A minibinder against an SCP2 domain-containing protein

The target was an SCP2 domain-containing protein from Pseudomonadota, possibly a single domain of it, and the binder was a helical miniprotein of 66 residues.

Target sequence: MKASLLTRSVFLSLTLLPLAHADDISSSIEEGLTAYNNHDLKAAKQALDYASQLIAQQSATALSGLMPEPLAEWTAEEASTEGTSAMGLLGGGIQVSRTYTNSAGNTVEMQITADSPLLAQWMPMLANPAMAATMGKVTKIGKTLVLQGNDEQLTMIVANRFMVTVNGSATMDEKMTYAKALDQGKLEAL

Starting binder sequence: SIEKELKKFGGFFQRQAEWLLKKVKEGDDSPFVKPLLEIFLDFVEERAKENPEMREFYEEFLKAIQ

Backbone model:
């Protein structure tokens, strides 16, 4: 359950980012509607794009919480949502990442991208089995097709929405282990 | 440089741009490279019309593929 509205007013100076942006979202939407009603399509689009970016930041925070915890004897950096800021320049979307390091110093670098116009244009070609077969070995995790690429990148499309890539110096088996640790049901529920 | 521009965006965008650059520099004529390059260039060019950071990237990317 969410915290009460009264609790938020006491802690807003300490936790402003999660809660204060809800007012900014509503204000930007209202600004966009006002600009549209005044026939200023450029201002309307700018206000709506800003509202959309703020929503994407909240979604990125939720997605970052779904990044797998490190395996035994691995360490991990904190999950990062910094990539979502750059997605605004790309027409929107969310992007989160987390880097895991094993005891030998090799890395797994998991990244999840969603809701991007560029991704939407590329996704049908990336999901094409004939193309995937030219790029590496195709396997499965549950119902999800997984490309173990010749470039040692693991790629999978979850829920027709999330592109998950796994890179780094770790082995493909280690990358697969992290891909299997990702809870696809929770991704789908976002 | 193209490397500097790519790092400004990072992530999926950087990886797709790097993959395309590699394929073009190798002279890879597989049937998927040209359509993906065209989609990518159209995407970037459209955004470069109104976004100076995307325009800087576009100019550097064009230099890198020529």
């Amino acid at each position: 359950m969410k915290a009460s509205l009264l609790t938020r007013s006491v802690f807003l100076s300490l936790t402003l980012l999660p809660l204060a942006h809800a007012d900014d979202i509503s204000s930007s939407i209202e600004e966009g509607l006002t600009a549209y009603n005044n026939h200023d399509l450029k201002a309307a689009k700018q206000a709506l794009d800003y509202a959309s970016q703020l929503i994407a930041q909240q979604s990125a925070t939720a997605l970052s919480g779904l990044m797998p915890e490190p395996l035994a004897e691995w360490t991990a950096e904190e999950a990062s949502t910094e990539g979502t800021s750059a997605m605004g320049l790309l027409g929107g979307g969310i992007q989160v990442s987390r880097t895991y390091t094993n005891s030998a110093g090799n890395t797994v670098e998991m990244q999840i991208t969603a809701d991007s116009p560029l991704l939407a244009q590329w996704m049908p070609m990336l999901a094409n089995p004939a193309m995937a077969a030219t790029m590496g070995k195709v396997t499965k995790i549950g119902k999800t097709l997984v490309l173990q690429g010749n470039d040692e990148q693991l790629t999978m499309i979850v829920a027709n929405r999330f592109m998950v890539t796994v890179n780094g110096s770790a082995t493909m088996d280690e990358k697969m282990t992290y891909a299997k640790a990702l809870d696809q049901g929770k991704l789908e529920a976002l | 440089s193209i490397e500097k521009e790519l790092k400004k965006f990072g992530g999926f965008f950087q990886r797709q741009a790097e993959w395309l650059l590699k394929k073009v520099k190798e002279g890879d004529d597989s049937p998927f490279v040209k359509p993906l390059l065209e989609i990518f260039l159209d995407f970037v060019e459209e955004r470069a019309k109104e976004n100076p950071e995307m325009r800087e990237f576009y100019e550097e990317f064009l230099k890198a593929i020529q």

The site was largely hydrophobic. The target presented Met87, Leu89 and Leu90 in one patch and a helical surface running from Pro117 and Leu118 through Trp122 to Met125, Met131 and Met135. Its strands contributed Thr113, Met163 and polar residues such as Gln95 and Gln111. All structures and outcomes here were computed, not measured, so experiments might show different effects on binding.

1. The first candidate changed the starting binder's Trp19 to Ile and Met54 to Leu. Trp19, in helix 2, had rested against the target's Met135, while Met54, in helix 4, only grazed the target's Leu89 and Leu90. Predicted binding improved, and this became the running best. Leu54 settled against Leu90, whereas Ile19 left Met135 and merely brushed the target's Asp151 and Gln153. A branched leucine may have fitted the leucine patch better, or losing the bulky indole may have let the helices seat differently, but the two effects could not be separated.

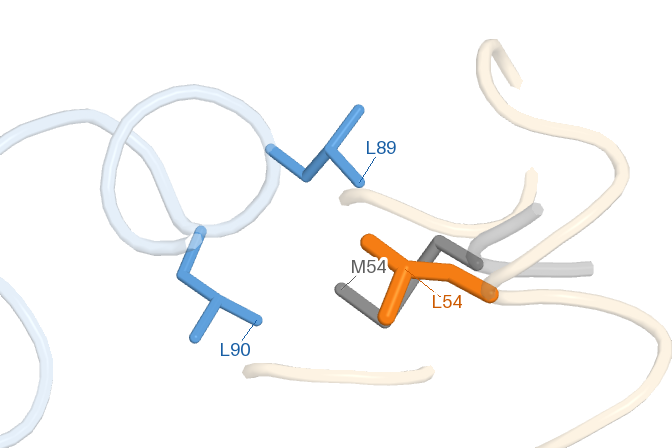
The binder's Met54 to Leu mutation beside Leu89 and Leu90, with the old side chain gray, the new one orange and the target's residues blue. In every panel, a dashed line is a polar contact in that particular model; the text follows the consensus of the predictions, so the two can differ.

2. Next came Phe32 to Tyr, in the binder's helix 3, where the phenyl ring had lain against the target's Met131, Thr134 and Met135. Binding was expected to be comparable with this mutation, and the running best stood. Tyr32 kept both methionine contacts but lost Thr134. Its hydroxyl made no hydrogen bond to the target, so it apparently had little to offer this nonpolar surface.

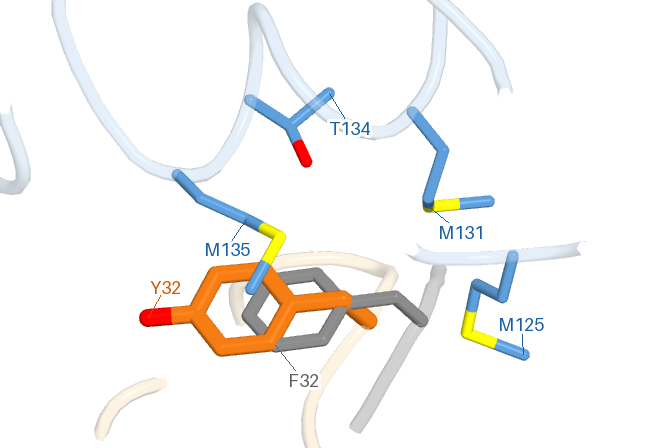
Phe32 to Tyr, with the target's Met125, Met131, Thr134 and Met135.

3. This candidate combined Phe40 to Tyr and Phe43 to Val, both in helix 3. Phe40 had touched the target's Leu118 and Trp122, and Phe43 its Leu90, Pro117 and Leu118. Judged against the running best, the predicted hold was far looser, and both mutations were dropped. No reliable bound arrangement emerged, leaving no new contacts to inspect. Burying a hydroxyl at position 40 could have been costly, as could removing the ring that bridged two hydrophobic patches at position 43.

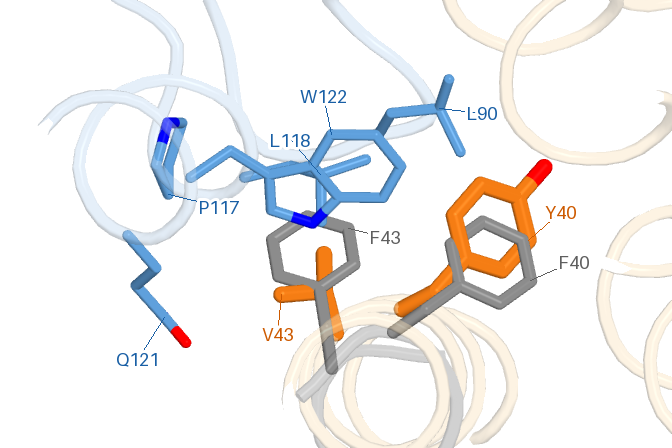
Phe40 to Tyr and Phe43 to Val, with the target's Leu90, Pro117, Leu118 and Trp122.

4. The mutation here was Ile39 to Phe, at a helix 3 position that had met the target's Gln121, Trp122 and Met125. In the model, binding was impaired, so Ile39 stayed. Phe39 reached Leu118 and kept Gln121 but gave up Trp122 and Met125. The binder's Ile19 gained a contact with Trp122, while its Phe12 lost one and its Leu36 lost a backbone hydrogen bond to that residue. The ring was probably too bulky to fit without disturbing its neighbors.

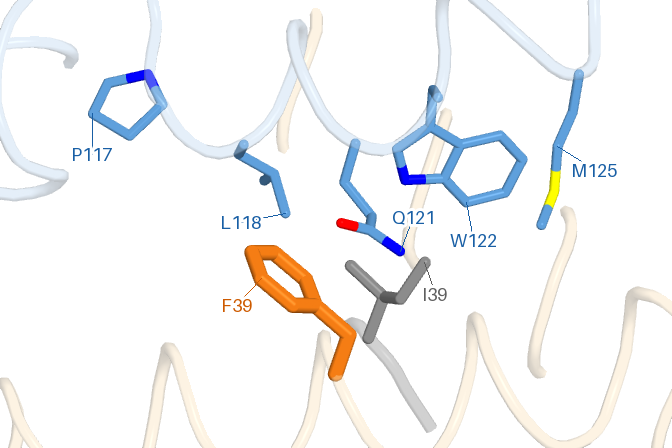
Ile39 to Phe, with the target's Leu118, Gln121, Trp122 and Met125.

5. The binder's Phe43, whose ring spanned the target's Leu90, Pro117 and Leu118, was changed to Tyr. Binding was predicted to be much the same, and the mutation was not adopted. Tyr43 preserved all three contacts and added a hydrogen bond to the backbone of Leu90. A hydroxyl must shed water to form such a bond, which may explain why it brought no clear net gain.

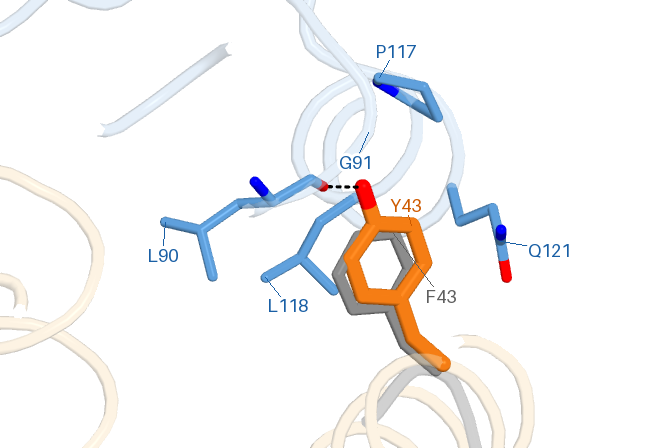
Phe43 to Tyr, with the target's Leu90, Gly91, Pro117 and Leu118.

6. Two binder mutations came together, Phe9 to Val in helix 1 and Phe12 to Val in helix 2. Phe9 had leaned on the target's Leu89 and Leu90. Phe12 had nestled among its Thr113, Leu118, Leu119, Trp122 and Met163, with backbone hydrogen bonds to Gln95 and Gln111. The computed hold was far looser than that of the running best, and the pair was discarded. The complex could not be modelled with confidence. Valine fills much less space and favors helices less than phenylalanine does. Phe12 had more contacts to lose, although neither mutation was tested alone.

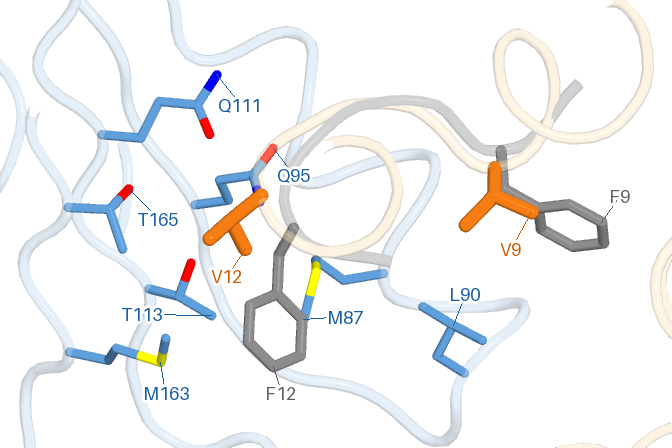
Phe9 to Val and Phe12 to Val, with the target's Met87, Leu90, Gln95, Thr113 and Met163.

7. This candidate carried Phe9 to Trp, at the binder position beside the target's Leu89 and Leu90. Predicted binding was essentially unchanged, and the running best was retained. Trp9 touched the same two leucines, while the binder's Phe12 picked up the target's Met87 and its Leu36 picked up Met131. The larger ring found no new partner of its own, suggesting that there was room here but little reward for bulk.

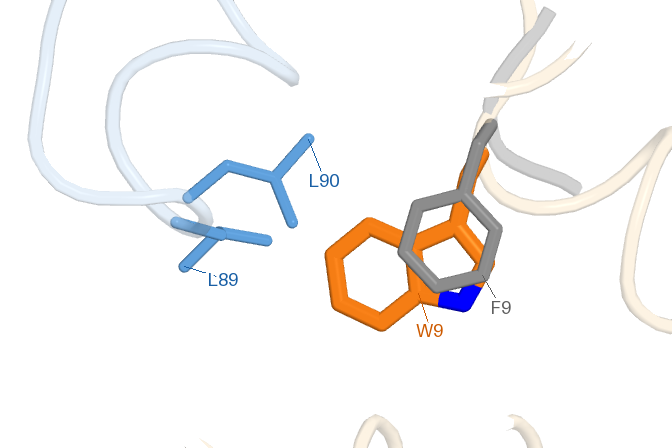
Phe9 to Trp, with the target's Leu89 and Leu90.

8. The binder's Phe32, lying against the target's Met131, Thr134 and Met135, was changed to Leu. With this mutation binding was expected to be better, and it was carried forward. Leu32 kept both methionines and exchanged Thr134 for Met125. Nearby, the binder's Lys23 came against Met135 and its Ser30 formed a hydrogen bond to the backbone of Thr134. A compact aliphatic side chain seemed to fit among the methionines better than either phenylalanine or tyrosine, letting this end of the binder draw closer.

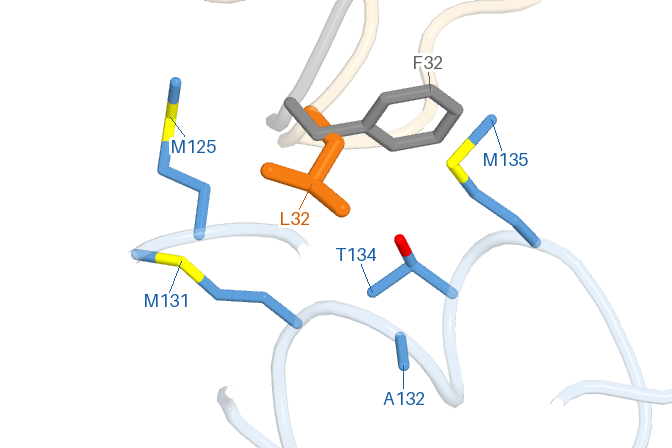
Phe32 to Leu, with the target's Met125, Met131, Thr134 and Met135.

9. The next mutation was Phe9 to Leu. In the running best, Phe9 by now made only glancing contact with the target's Ala86 and Leu89. The modelled hold was firmer, and Leu9 joined the running best. The leucine itself just skimmed Ala86, Leu89 and Leu90, but the binder's Phe13 gained Met87 and Leu118, and its Leu54 gained Leu89. The benefit was probably indirect, with a medium-sized side chain allowing its neighbors to seat more closely.

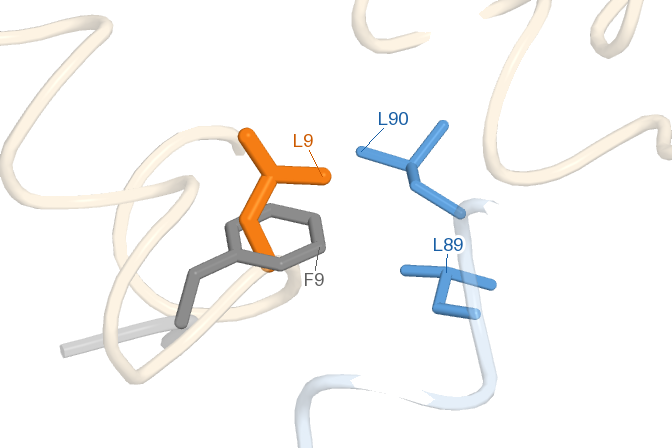
Phe9 to Leu, with the target's Leu89 and Leu90.

10. This candidate paired Pro31 to Val, in a binder loop, with Leu36 to His, in helix 3. Pro31 had touched the target's Thr134, while Leu36 lay against Trp122 and Met125 and made a backbone hydrogen bond to Trp122. Binding was computed to be impaired, and neither mutation was kept. His36 retained the leucine's contacts, but Val31 left Thr134 and scarcely reached Met131. Amid other gains and losses, the binder's Leu32 lost Met125. A polar imidazole in hydrophobic surroundings or a loop loosened by losing proline could each have been responsible.

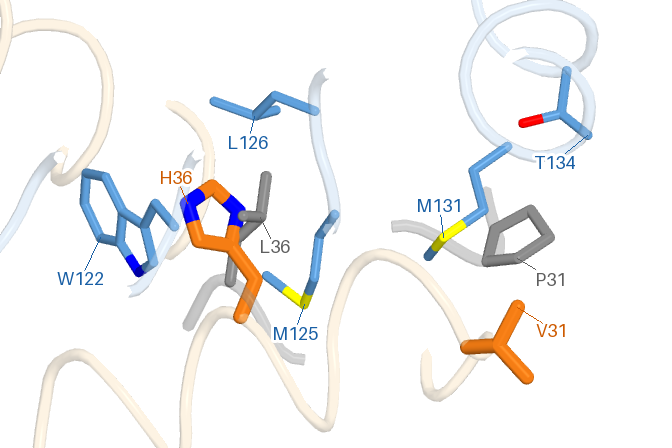
Pro31 to Val and Leu36 to His, with the target's Trp122, Met125, Met131 and Thr134.

11. The binder's Ile39, then in contact with the target's Gln121 and Trp122, was changed to Asn. Binding was predicted to be far poorer, and the isoleucine remained. No trustworthy bound structure was obtained. Asparagine would have put a polar amide beside the tryptophan, and it is also a poor helix former. Together with the phenylalanine result, this suggested that position 39 needed both hydrophobicity and moderate size.

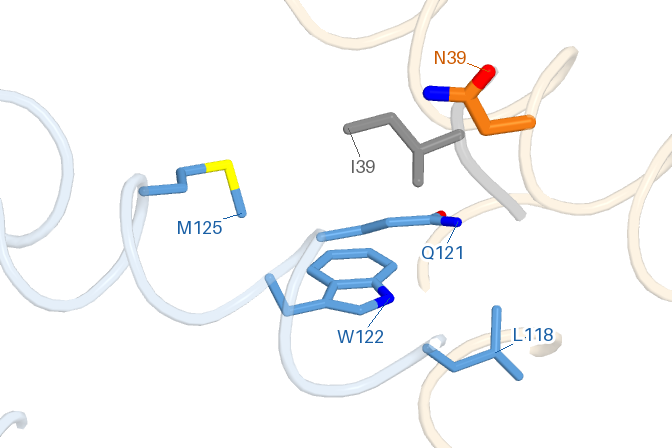
Ile39 to Asn, with the target's Leu118, Gln121, Trp122 and Met125.

12. Here Phe43 to Tyr was combined with Leu54 to Val. Phe43 had touched the target's Leu90, Pro117 and Leu118, and Leu54 its Leu89 and Leu90. Against the running best the predicted hold was firmer, and both mutations were carried forward. Each new residue kept the old contacts, and Tyr43 again formed a hydrogen bond to the backbone of Leu90. The binder's Leu9 and Val44 also closed onto Leu90, so the smaller valine may have allowed a snugger fit around it. Tyr43 alone had been neutral, but in an earlier background, so the credit could not be assigned to either mutation.

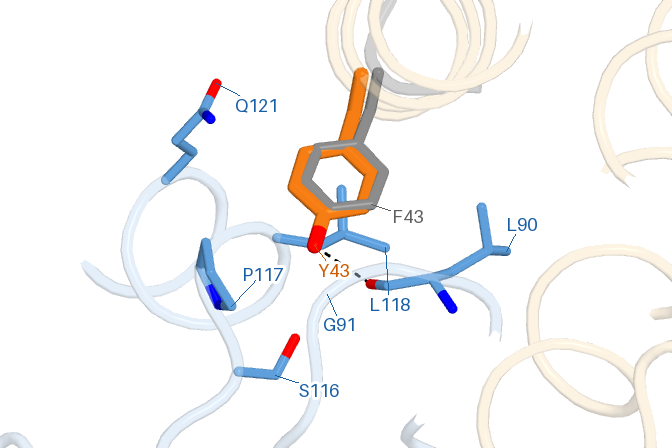
Phe43 to Tyr, with the target's Leu90, Gly91, Pro117 and Leu118.

13. The mutation was Pro35 to Lys, in the binder's helix 3, where the proline had rested on the target's Met125. Modelled binding was about the same, and Pro35 was kept. Lys35 still touched Met125, presumably through the hydrocarbon part of its side chain. The binder's Pro31 gained Met131 and its Val33 gained Met135, while its Leu36 lost Met125, changes that may have roughly cancelled.

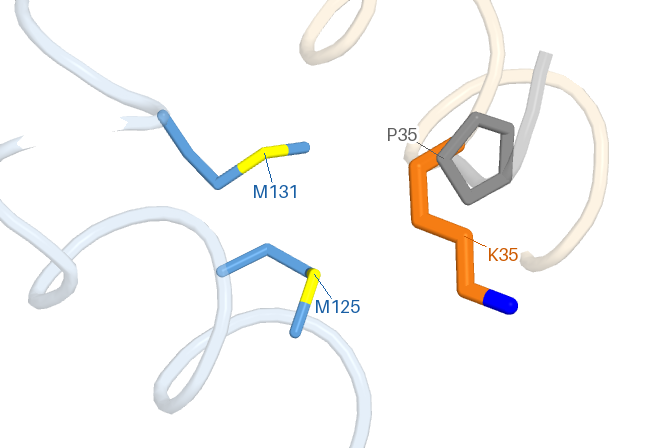
Pro35 to Lys, with the target's Met125 and Met131.

14. This candidate changed Phe13 to Val and Ile19 back to Trp, both in helix 2. Phe13 had bridged the target's Met87, Leu90 and Leu118, whereas Ile19 only brushed its Gln153. Binding was expected to be far poorer, and the pair was rejected. Val13 lost Met87, and Trp19 met Trp122 and Met135. The binder's Phe12 shifted from Met87 toward Ser116, Leu118 and Leu119, and its Phe40 lost Trp122. The valine may have left a gap, or the indole may have displaced useful packing, since its added contacts did not rescue the design.

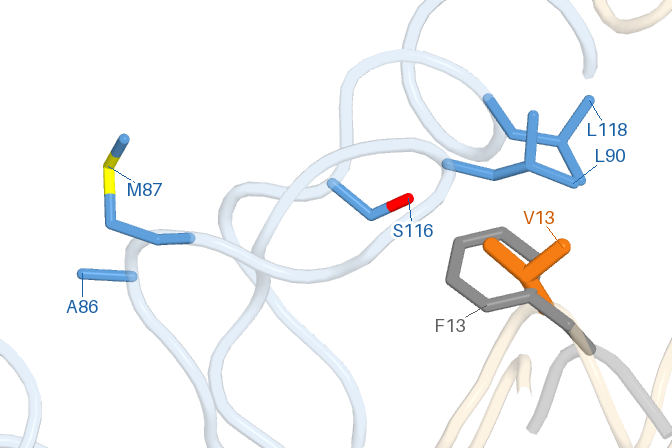
Phe13 to Val, with the target's Met87, Leu90 and Leu118.

15. The binder's Arg15, in helix 2, was changed to Gln. It had been only in light contact with the target's Gln111, Gln153 and Asn167. The computed hold was neither firmer nor looser, so the running best stood. Gln15 formed a hydrogen bond to the target's Gln95, but on this polar margin the bond probably did little more than replace one with water.

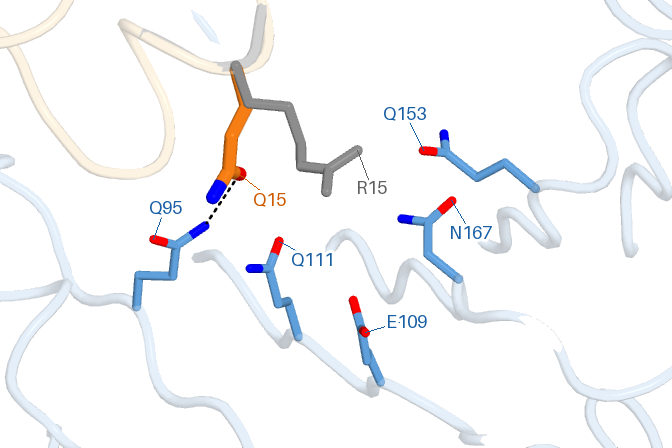
Arg15 to Gln, with the target's Gln95, Gln111, Gln153 and Asn167.

The best design overall was candidate 12, which had a confidently modelled interface and far better predicted binding than the start. It carried Phe9 to Leu, Trp19 to Ile, Phe32 to Leu, Phe43 to Tyr and, by way of leucine, Met54 to Val.

Final binder sequence: SIEKELKKLGGFFQRQAEILLKKVKEGDDSPLVKPLLEIFLDYVEERAKENPEVREFYEEFLKAIQ

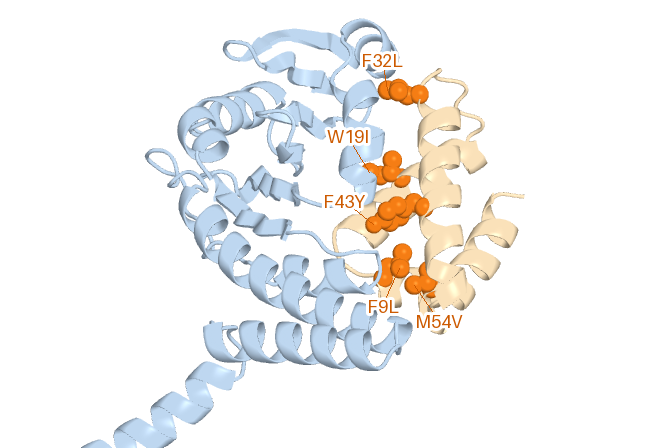
The whole final complex, with the target pale blue, the binder pale orange and the side chains that differ from the start as orange spheres.

For this target, the predictions favored an aromatic center surrounded by compact aliphatic side chains. The binder's Phe12, Phe13, Phe40 and Tyr43 covered the target's Met87, Leu90, Leu118 and Trp122, with phenylalanine also serving at position 43. Around them, the models preferred Leu9 and Val54 by the target's Leu90, Leu32 among its methionines, and Leu36 and Ile39 against Trp122. Both better-binding predictions and the final design went with Ile at position 19, although it was never tested alone. Positions 15 and 35 tolerated the polar replacements tried. The predictions argued against a bulky ring or a polar amide at position 39, and against trading the central rings for valine, though those trades always came with a second mutation. Close hydrophobic fit appeared to matter more than extra bulk or an added hydrogen bond.